# Tuning a nanobody against 5-formyltetrahydrofolate cyclo-ligase

The target is 5-formyltetrahydrofolate cyclo-ligase, an enzyme of folate metabolism, from a Gammaproteobacteria bacterium.

Target sequence: MKNSNDQSILRRKLRATRRALSNNERKDKSLAIFKLLSTFPPFKKAINIAAYWPTAEEVTTESLFQHSQRLGKKIYLPVIKSSNIQTGIMCFHHYEPNVTTLEPNRFGIYEPFESHTAEQICCSFDLIIVPVVGFNRNCDRIGMGGGFYDRYLSHVERQRSHFVGLAFACQQQHFEPKPHDVKLDAIITESGIIQRK

Starting binder, a 122-residue nanobody: QVQLQESGGGLVQAGGSLRLSCAVSGSLSDDYILGWYRQAPGKQREFVASIKSDGSTYYRDSVKGRFTISRDNAKNTVYLQMNSLKPEDTAVYYCNAIELEDDPLKGYYDYWGQGTQVTVSS

Computed backbone of the complex, before any changes:
């Protein structure tokens, strides 16, 4: 039996669990996650990568960004554009470490704040790294709410793009996905890589 | 239905302080974002500050360190403490609530207050 309040309660529990990690634990686990990601074949092959800017509680991405830059991989971060639709439209703008300025939007997501030329916006990605509040062994994910990633990912051609979540192992839970939730291809934790069957 | 009512606006000298209040009536889900926006004459409405249901806060760079957003759950009220006010802070200030939906097809709902005028004289 499911109702809308169950996932909200679970999300609150998972955020509290994640928040309870010490700064040192979070740093050590994030490094382990990055090392696994760096050897993951879809990452090694990827040139255009959609990623996220982490909150203080999330898996850090600094090593990912610096490593990607050194290898000539391009990183893009989400921007939510208002339009005539209530749900907003997610697109991705290029991020260059130590150059691109970020500011929070109304949803608390840090976005690239710079000129919006065509060269800075990408709509097709080899790899999409998705922020995760919770996950299960089937690579279902719980996000922040509002459905931004699920709507975006539902229009992405999966033969060309890999969906990967970064999470701490403590964010694993049992739950049933909701209708229209998009399943990831893999979840990488400090404990290993869980791949979708 | 969620309704928002702002209060606390007024005229203040530069360097002064004001505290805006926003009373929230109705029920919000557990996944919400409360915030303040402002609109000066002839300009677009701009984000000022927000507070998520988990207590995390976010600020526009130009107000960071001067403004503080807070929430009183017992009174169902969100506040914006505005210190070191400048003439460029003059605007109508709007309270906003974003209710995040779990269903990707629904997205989110916006709720807006009517606004309260803040005028900062030099």
């Amino acid at each position: 039996m499911k109702n809308s309040n169950d996932q909200s309660i679970l999300r609150r529990k998972l955020r509290a669990t994640r928040r309870a990690l010490s700064n040192n634990e979070r740093k050590d686990k994030s490094l382990a996650i990055f090392k696994l990601l760096s050897t993951f074949p879809p990452f090694k092959k990827a040139i255009n990568i959609a990623a996220y800017w982490p909150t203080a509680e999330e898996v850090t991405t600094e090593s990912l960004f610096q490593h990607s830059q050194r290898l000539g991989k391009k990183i893009y971060l989400p921007v939510i554009k208002s339009s005539n639709i209530q749900t907003g439209i997610m697109c991705f703008h290029h991020y260059e470490p130590n150059v691109t300025t970020l500011e929070p939007n109304r949803f608390g997501i840090y976005e690239p704040f710079e000129s919006h030329t065509a060269e800075q916006i990408c709509c097709s990605f080899d790899l999409i790294i998705v922020p995760v509040v919770g996950f299960n062994r089937n690579c279902d994910r719980i996000g922040m709410g509002g459905g931004f990633y699920d709507r975006y990912l539902s229009h992405v051609e999966r033969q060309r793009s890999h969906f990967v979540g970064l999470a701490f192992a403590c964010q694993q839970q049992h739950f049933e996905p909701k209708p229209h939730d998009v399943k990831l291809d893999a979840i990488i934790t400090e404990s290993g890589i869980i791949q979708r069957k | 239905q969620v309704q928002l009512q702002e209060s606390g606006g007024g005229l203040v000298q530069a360097g002064g302080s004001l505290r805006l209040s926003c009373a929230v009536s109705g029920s919000l889900s557990d996944d919400y974002i409360l915030g303040w926006y402002r609109q000066a004459p002839g300009k677009q409405r701009e984000f000022v500050a927000s507070i998520k249901s988990d207590g995390s806060t976010y600020y526009r760079d130009s107000v960071k360190g001067r403004f503080t957003i807070s929430r009183d759950n017992a009174k169902n009220t969100v506040y914006l403490q505005m210190n070191s006010l400048k003439p460029e802070d003059t605007a109508v200030y709007y309270c906003n609530a974003i209710e995040l939906e779990d269903d990707p097809l629904k997205g989110y709902y916006d709720y807006w207050g009517q606004g309260t005028q803040v005028t900062v004289s030099s």

The site on the target includes a positively charged helix (Arg11, Arg12, Arg15, Arg19), a loop carrying Arg106 and Phe107, and a glycine-rich stretch from Met144 to Gly147. Numbering runs sequentially along each chain, not by an antibody scheme.

All structures and binding effects here are computed, not measured. Each trial mutates the reference, the best binder so far, and is compared with it.

## Trial 1: K52T, E101D, L105E

Binding with K52T, E101D and L105E is predicted to worsen. In CDR2, Thr52 loses the hydrogen bond Lys52 makes to the backbone of target Phe107. In CDR3, Glu105 only grazes target His180, where leucine rests firmly. Asp101 keeps its backbone hydrogen bond to target Gly146, making the other two mutations likelier causes.

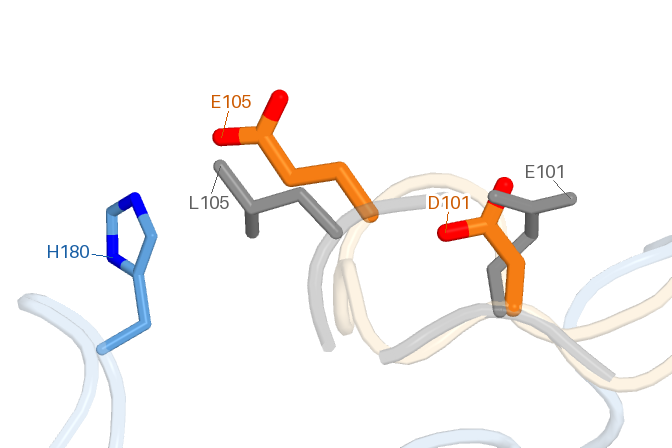
E101D and L105E near target His180, with old side chains in gray, new ones in orange and target residues in blue. Throughout, dashed lines are the polar contacts of just the one model drawn; the text follows the consensus of the predictions, so the two can differ.

## Trial 2: Y58F, D102T, L105F

The Y58F, D102T, L105F mutant has greatly diminished predicted binding, and no reliable pose. In the reference, Tyr58 lies against target Pro104, Gly108 and Tyr110, while Asp102 forms a salt bridge with target Arg11. Threonine cannot supply that charge, a plausible cost, though the lost hydroxyl at 58 or the added bulk at 105 could also matter.

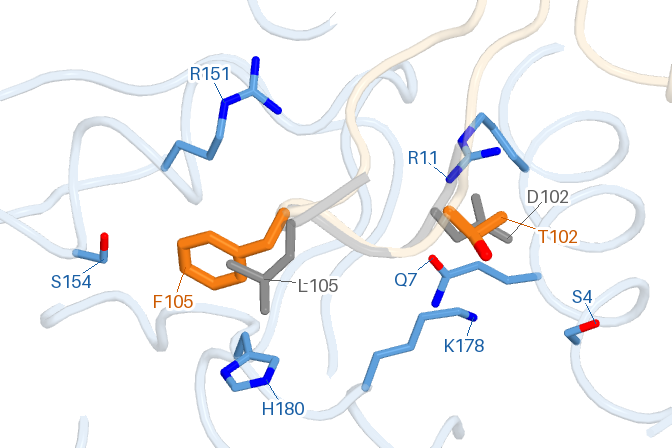
D102T and L105F, with target residues including Arg11, Lys178 and His180.

## Trial 3: I98V, L100I, Y108F

If I98V, L100I and Y108F are engineered into this binder, the target is expected to find it a far looser partner. The model cannot place it with confidence. All three original CDR3 side chains touch target Phe107, so even conservative swaps may, together, spoil the fit around that ring.

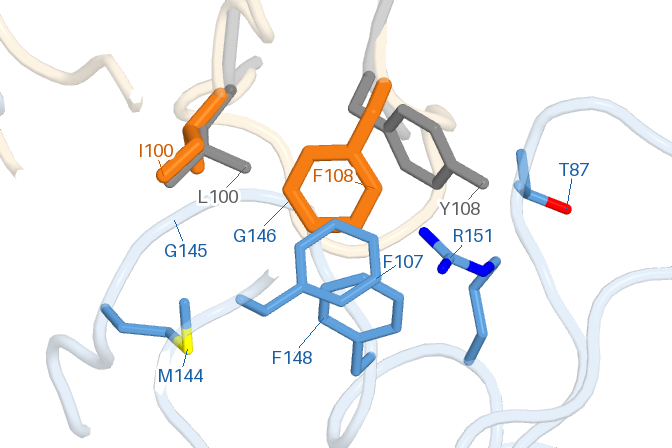
Y108F and L100I laid onto the reference pose, near target Thr87, Phe107 and Phe148.

## Trial 4: D31W, I98W

Binding with D31W and I98W is predicted to worsen sharply, leaving no trustworthy pose. Asp31 in CDR1 normally pairs with target Arg11 and Arg15 and hydrogen-bonds to target Ser8. Tryptophan removes that charge, while a second one may crowd Ile98's place beside target Arg106 and Phe107.

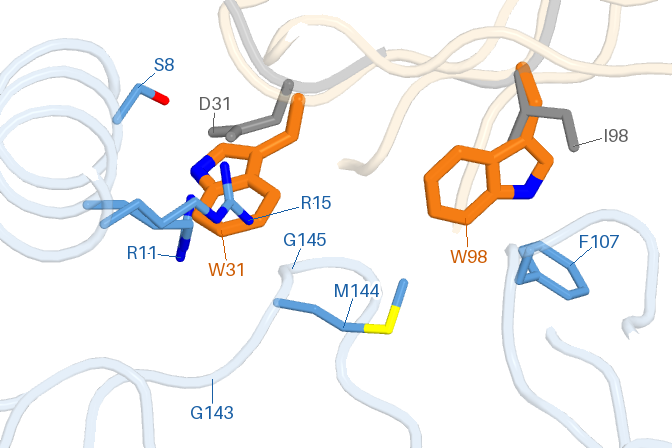
D31W and I98W laid onto the reference pose, near target Arg11, Arg15 and Phe107.

## Trial 5: S53L, Y59V

The S53L, Y59V mutant shows enhanced predicted binding and becomes the reference. Both CDR2 positions are peripheral: Leu53 loses serine's faint contact with target Arg15, and Val59 brushes target Pro104 as tyrosine does.

Elsewhere, binder Phe47 gains contact with target Asn105, and binder Tyr108 adds a backbone-to-backbone hydrogen bond with target Gln86. Binder Asn96 loses its bond to target Arg106. The benefit may be indirect, and neither mutation can be credited alone.

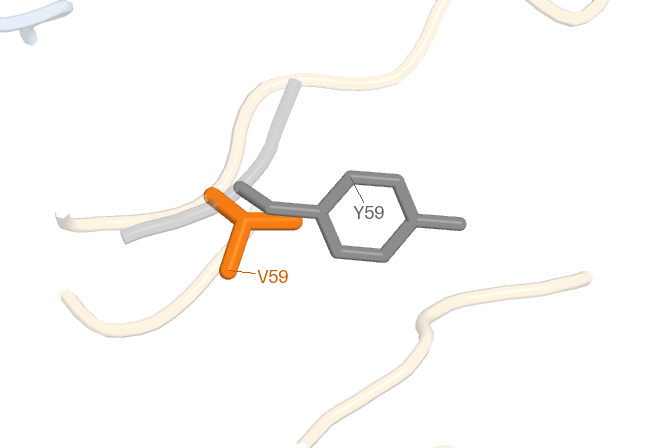
Y59V, with no target residue close enough to be drawn.

## Trial 6: Y58I, I98A, E101Q

With Y58I, I98A and E101Q engineered in, the target is expected to find the binder a looser partner. Ile58 no longer reaches target Tyr110, Ala98 loses target Phe107, and Gln101 loses the backbone bond to target Gly146. The pose shifts, creating some new contacts but breaking the salt bridges from binder Asp30 and Asp31 to the target helix. Smaller side chains at 58 and 98 may seat the binder less well.

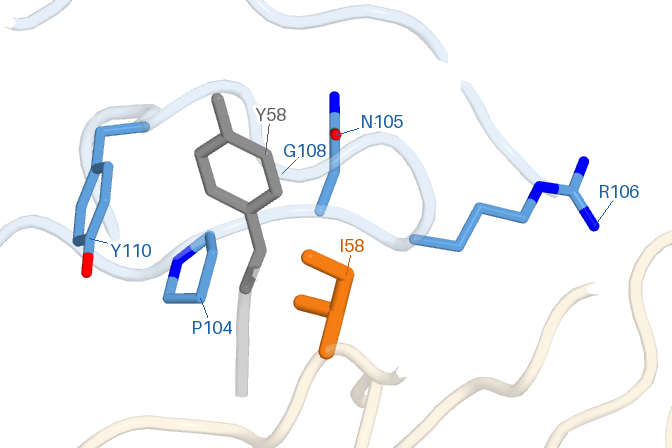
Y58I beside target Pro104, Gly108 and Tyr110.

## Trial 7: G26H, D54P

Binding with G26H and D54P is predicted to worsen. Position 26 makes no lasting target contact before or after. Pro54 gives up aspartate's salt bridge with target Arg19, which may outweigh any relief from removing a negative charge near target Glu57. Proline could also distort CDR2.

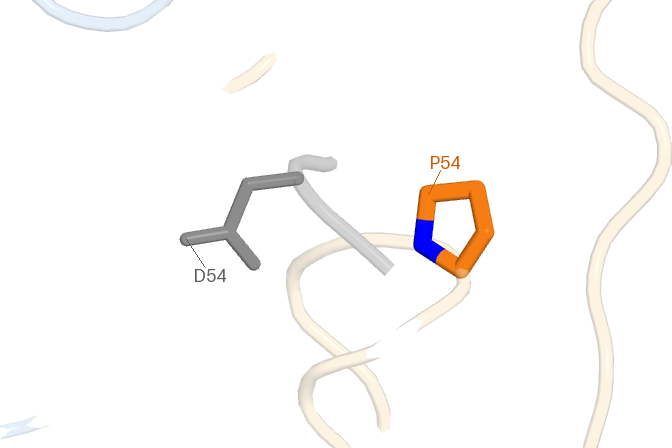
D54P, with the old binder laid onto the new pose and no target residue close enough to be drawn.

## Trial 8: G26D, N96I, D110Q

For the G26D, N96I, D110Q mutant, predicted binding is greatly diminished and the pose is uncertain. In the reference, Gly26 has no stable target contact and Asn96 only skims target Arg106, but Asp110 forms a salt bridge with that arginine. Replacing it with neutral glutamine is the most obvious suspect.

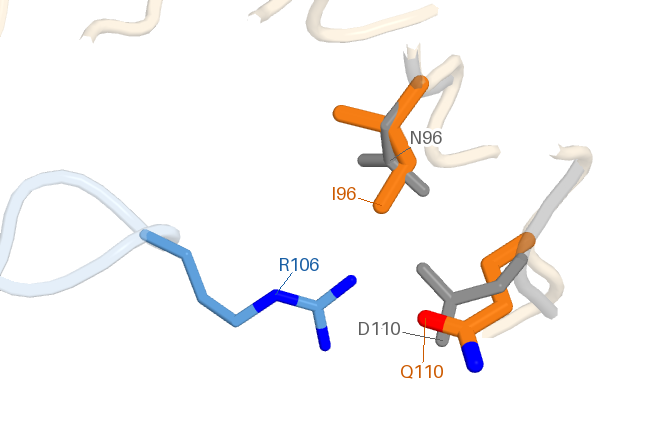
D110Q and N96I laid onto the reference pose, beside target Arg106.

## Trial 9: D31W, L100F, G107S

If D31W, L100F and G107S are introduced, the target is expected to find a much looser partner, and no dependable pose emerges. Asp31's charge is again removed. Phenylalanine may also be too bulky where Leu100 meets target Phe107, Gly145 and Gly146, and serine adds a side chain where binder Gly107 skirts the target. Their effects cannot be separated.

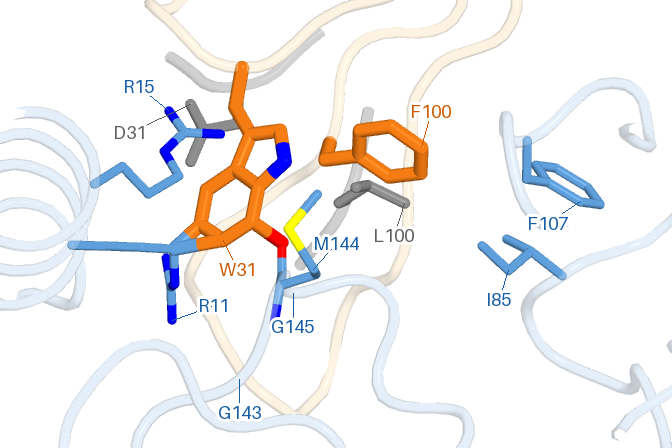
D31W and L100F, with target residues including Arg11, Arg15, Phe107 and Met144.

## Trial 10: S29H, D102H, P104H

Binding with S29H, D102H and P104H is predicted to worsen. His29 hardly reaches the target. His102 trades aspartate's links to target Ser8, Arg11 and Lys178 for a hydrogen bond to target Gln7. His104 still touches target His180 but loses target Asp150 and the backbone bond to target Arg151. Binder residues 100 and 101 also lose target Gly146, suggesting that the histidines unsettle this stretch of CDR3.

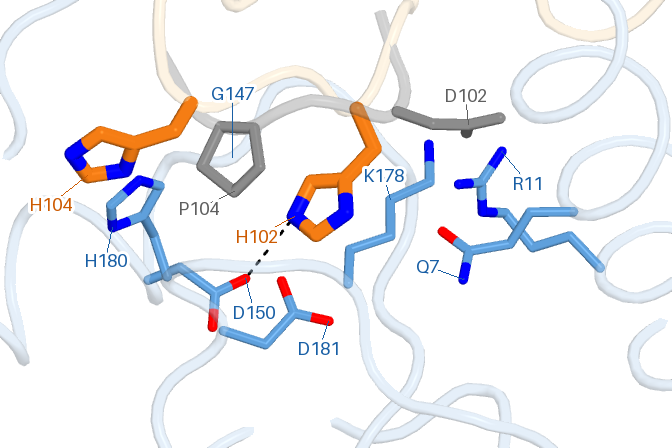
D102H and P104H near target Gln7, Arg11, Asp150 and His180.

## Trial 11: E101T, P104S, Y108F

The E101T, P104S, Y108F mutant has its predicted binding roughly preserved, and the reference stays. Thr101 and Ser104 keep their backbone bonds to target Gly146 and Arg151, respectively, though Ser104 loses target His180. Phe108 drops a hydrogen bond to the backbone of target Ile85 but still nestles among target Gln86, Thr87, Phe107 and Phe148. The ring seems to matter more than its hydroxyl.

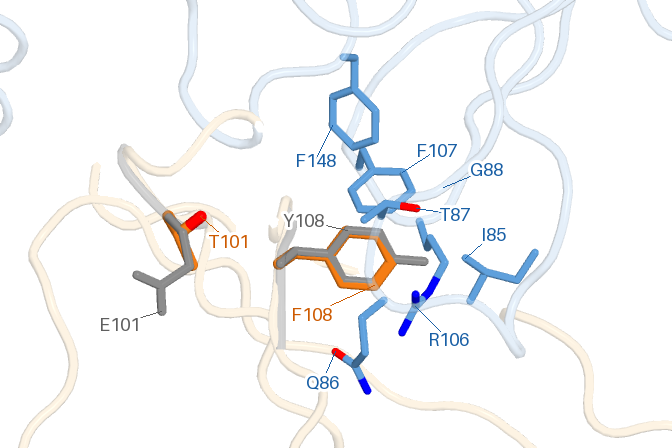
Y108F and E101T, with target residues including Ile85, Gln86, Phe107 and Phe148.

## Trial 12: S29N, E101D, P104A

With S29N, E101D and P104A engineered in, the target is expected to find the binder a tighter partner, and this becomes the reference. Position 29 has no lasting target contact either way, and Asp101 retains the bond to target Gly146. Ala104 keeps the backbone bond to target Arg151 while shedding proline's contacts with target Asp150 and His180. The contacts do not explain the gain.

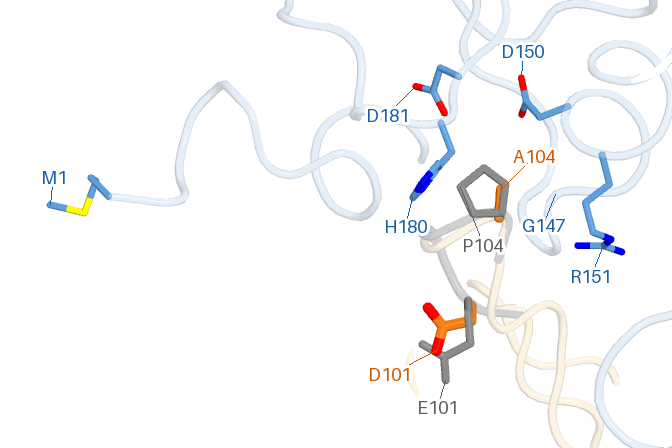
P104A and E101D, with target residues including Asp150, Arg151 and His180.

## Trial 13: D31G, N96S

Binding with D31G and N96S is predicted to worsen sharply. Gly31 loses the hydrogen bond to target Ser8 and the salt bridges to target Arg11 and Arg15, while Ser96 gives up only a faint touch on target Arg106. Since variants with glycine and with tryptophan at 31 both fare badly, the missing charge is a likelier explanation than size.

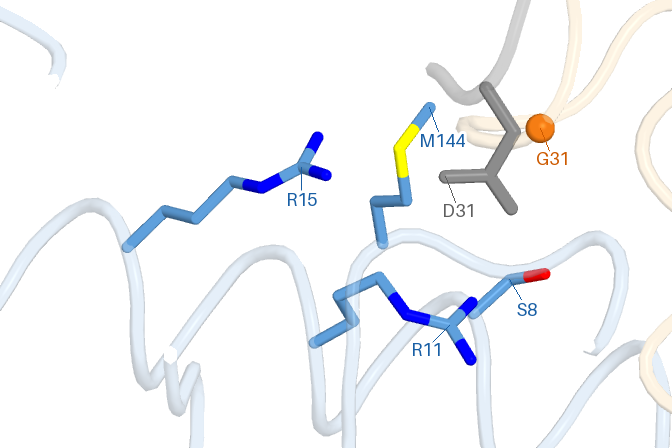
D31G beside target Ser8, Arg11 and Arg15.

## Trial 14: I98V, A104P, Y109F

The I98V, A104P, Y109F mutant shows diminished predicted binding. Val98 keeps target Phe107 but loses target Arg106, and Phe109 loses tyrosine's contact with target Gln86. The restored proline regains target Asp150 and His180, yet the design still falls behind, echoing trial 12: those contacts need not go with a better result.

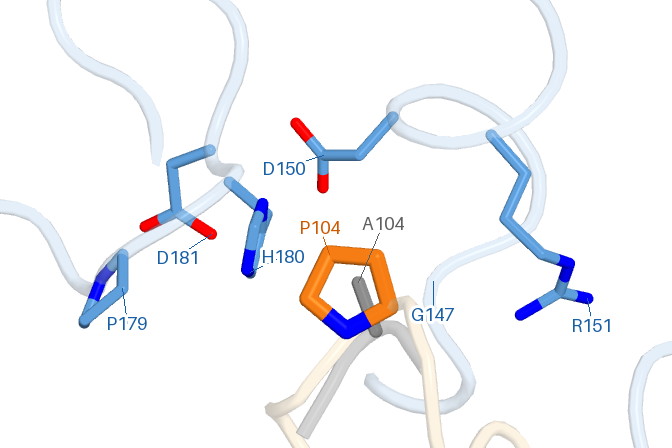
A104P near target Asp150, Arg151 and His180.

## Trial 15: V59L, I98W

If V59L and I98W are engineered in, the target is expected to find a far looser partner. Leu59 stays at the margin, by target Pro104. Trp98 keeps target Arg106 and Phe107 and adds target Phe148, but the pose shifts, and binder Asp30, Asp31 and Asp54 lose salt bridges to target Arg12, Arg11 and Arg19, respectively. The large ring may win local contact by displacing the rest of the binder.

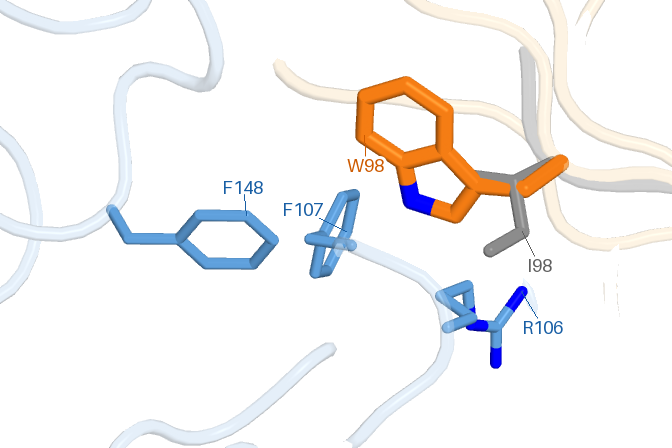
I98W, with the old binder laid onto the new pose, near target Arg106, Phe107 and Phe148.

## Trial 16: V59I, I98Q

Binding with V59I and I98Q is predicted to worsen greatly, with no convincing placement on the target. Position 59 is peripheral in the reference, so suspicion falls on polar glutamine, a poor substitute for isoleucine against the ring of target Phe107.

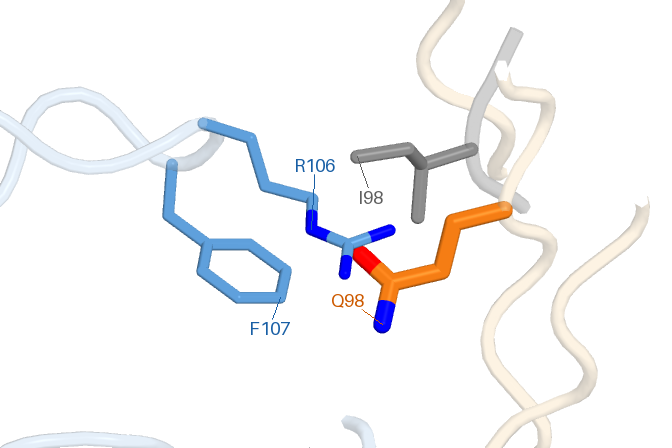
I98Q beside target Arg106 and Phe107.

## Trial 17: D101T, L105E, Y108F

The D101T, L105E, Y108F mutant has diminished predicted binding. Thr101 holds its bond to target Gly146, but Glu105 loses target His180. Phe108 keeps its ring contacts while losing the backbone bond to target Gln86, and binder Tyr109 loses that residue too. Thr101 and Phe108 are tolerated in trial 11, so L105E, shared with trial 1, is the likeliest cause.

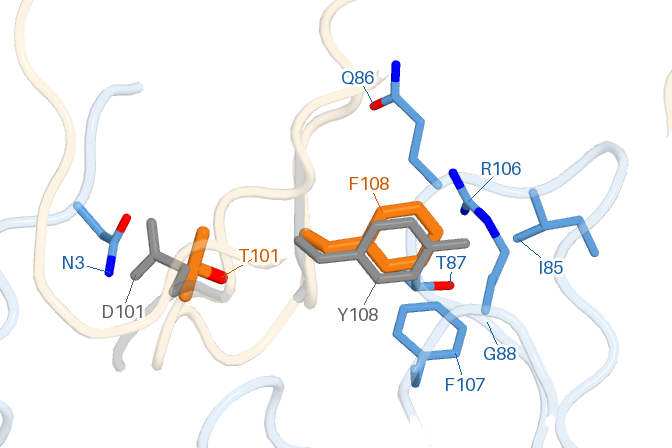
Y108F and D101T, with target residues including Gln86, Thr87 and Phe107.

## The final design

The best design comes from trial 12 and carries S29N, S53L, Y59V, E101D and P104A. It is predicted to bind better than the starting nanobody, with a confidently modelled interface.

Final sequence: QVQLQESGGGLVQAGGSLRLSCAVSGSLNDDYILGWYRQAPGKQREFVASIKLDGSTYVRDSVKGRFTISRDNAKNTVYLQMNSLKPEDTAVYYCNAIELDDDALKGYYDYWGQGTQVTVSS

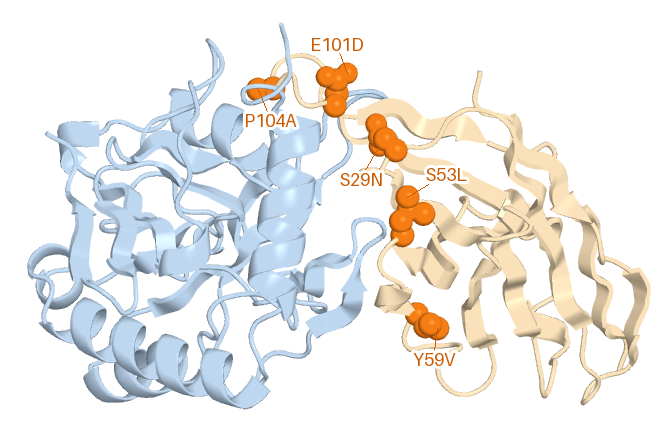
The final complex, with the target in pale blue, the binder in pale orange and side chains that differ from the start as orange spheres.

## What this target wants

The predictions favor acidic side chains facing the target's arginines: binder Asp30 at Arg12, Asp31 at Arg11 and Arg15, Asp54 at Arg19, Asp102 at Arg11, and Asp110 at Arg106. Mutations always come in groups, so the case for any one position is an inference, though Asp31 has repeated support.

Around target Phe107, they favor a close hydrophobic fit from binder Ile98, Leu100 and an aromatic ring at 108. Every variant that replaces Ile98, whether with something smaller, larger or polar, fares worse. Binder Tyr37 and Phe47 flank target Arg106, Tyr58 covers target Pro104 and Tyr110, and Leu105 suits target His180.

Binder positions 101 and 104 hydrogen-bond through their backbones and allow more choice: Asp, Glu or Thr at 101, and Ala, Ser or Pro at 104. The variants with Gln101 or His104 lose those bonds.

Overall, the predictions favor keeping this core and exploring its edges, while avoiding neutralized aspartates, glutamate at 105, and bulk that shifts the binder away from the target's arginine-rich helix.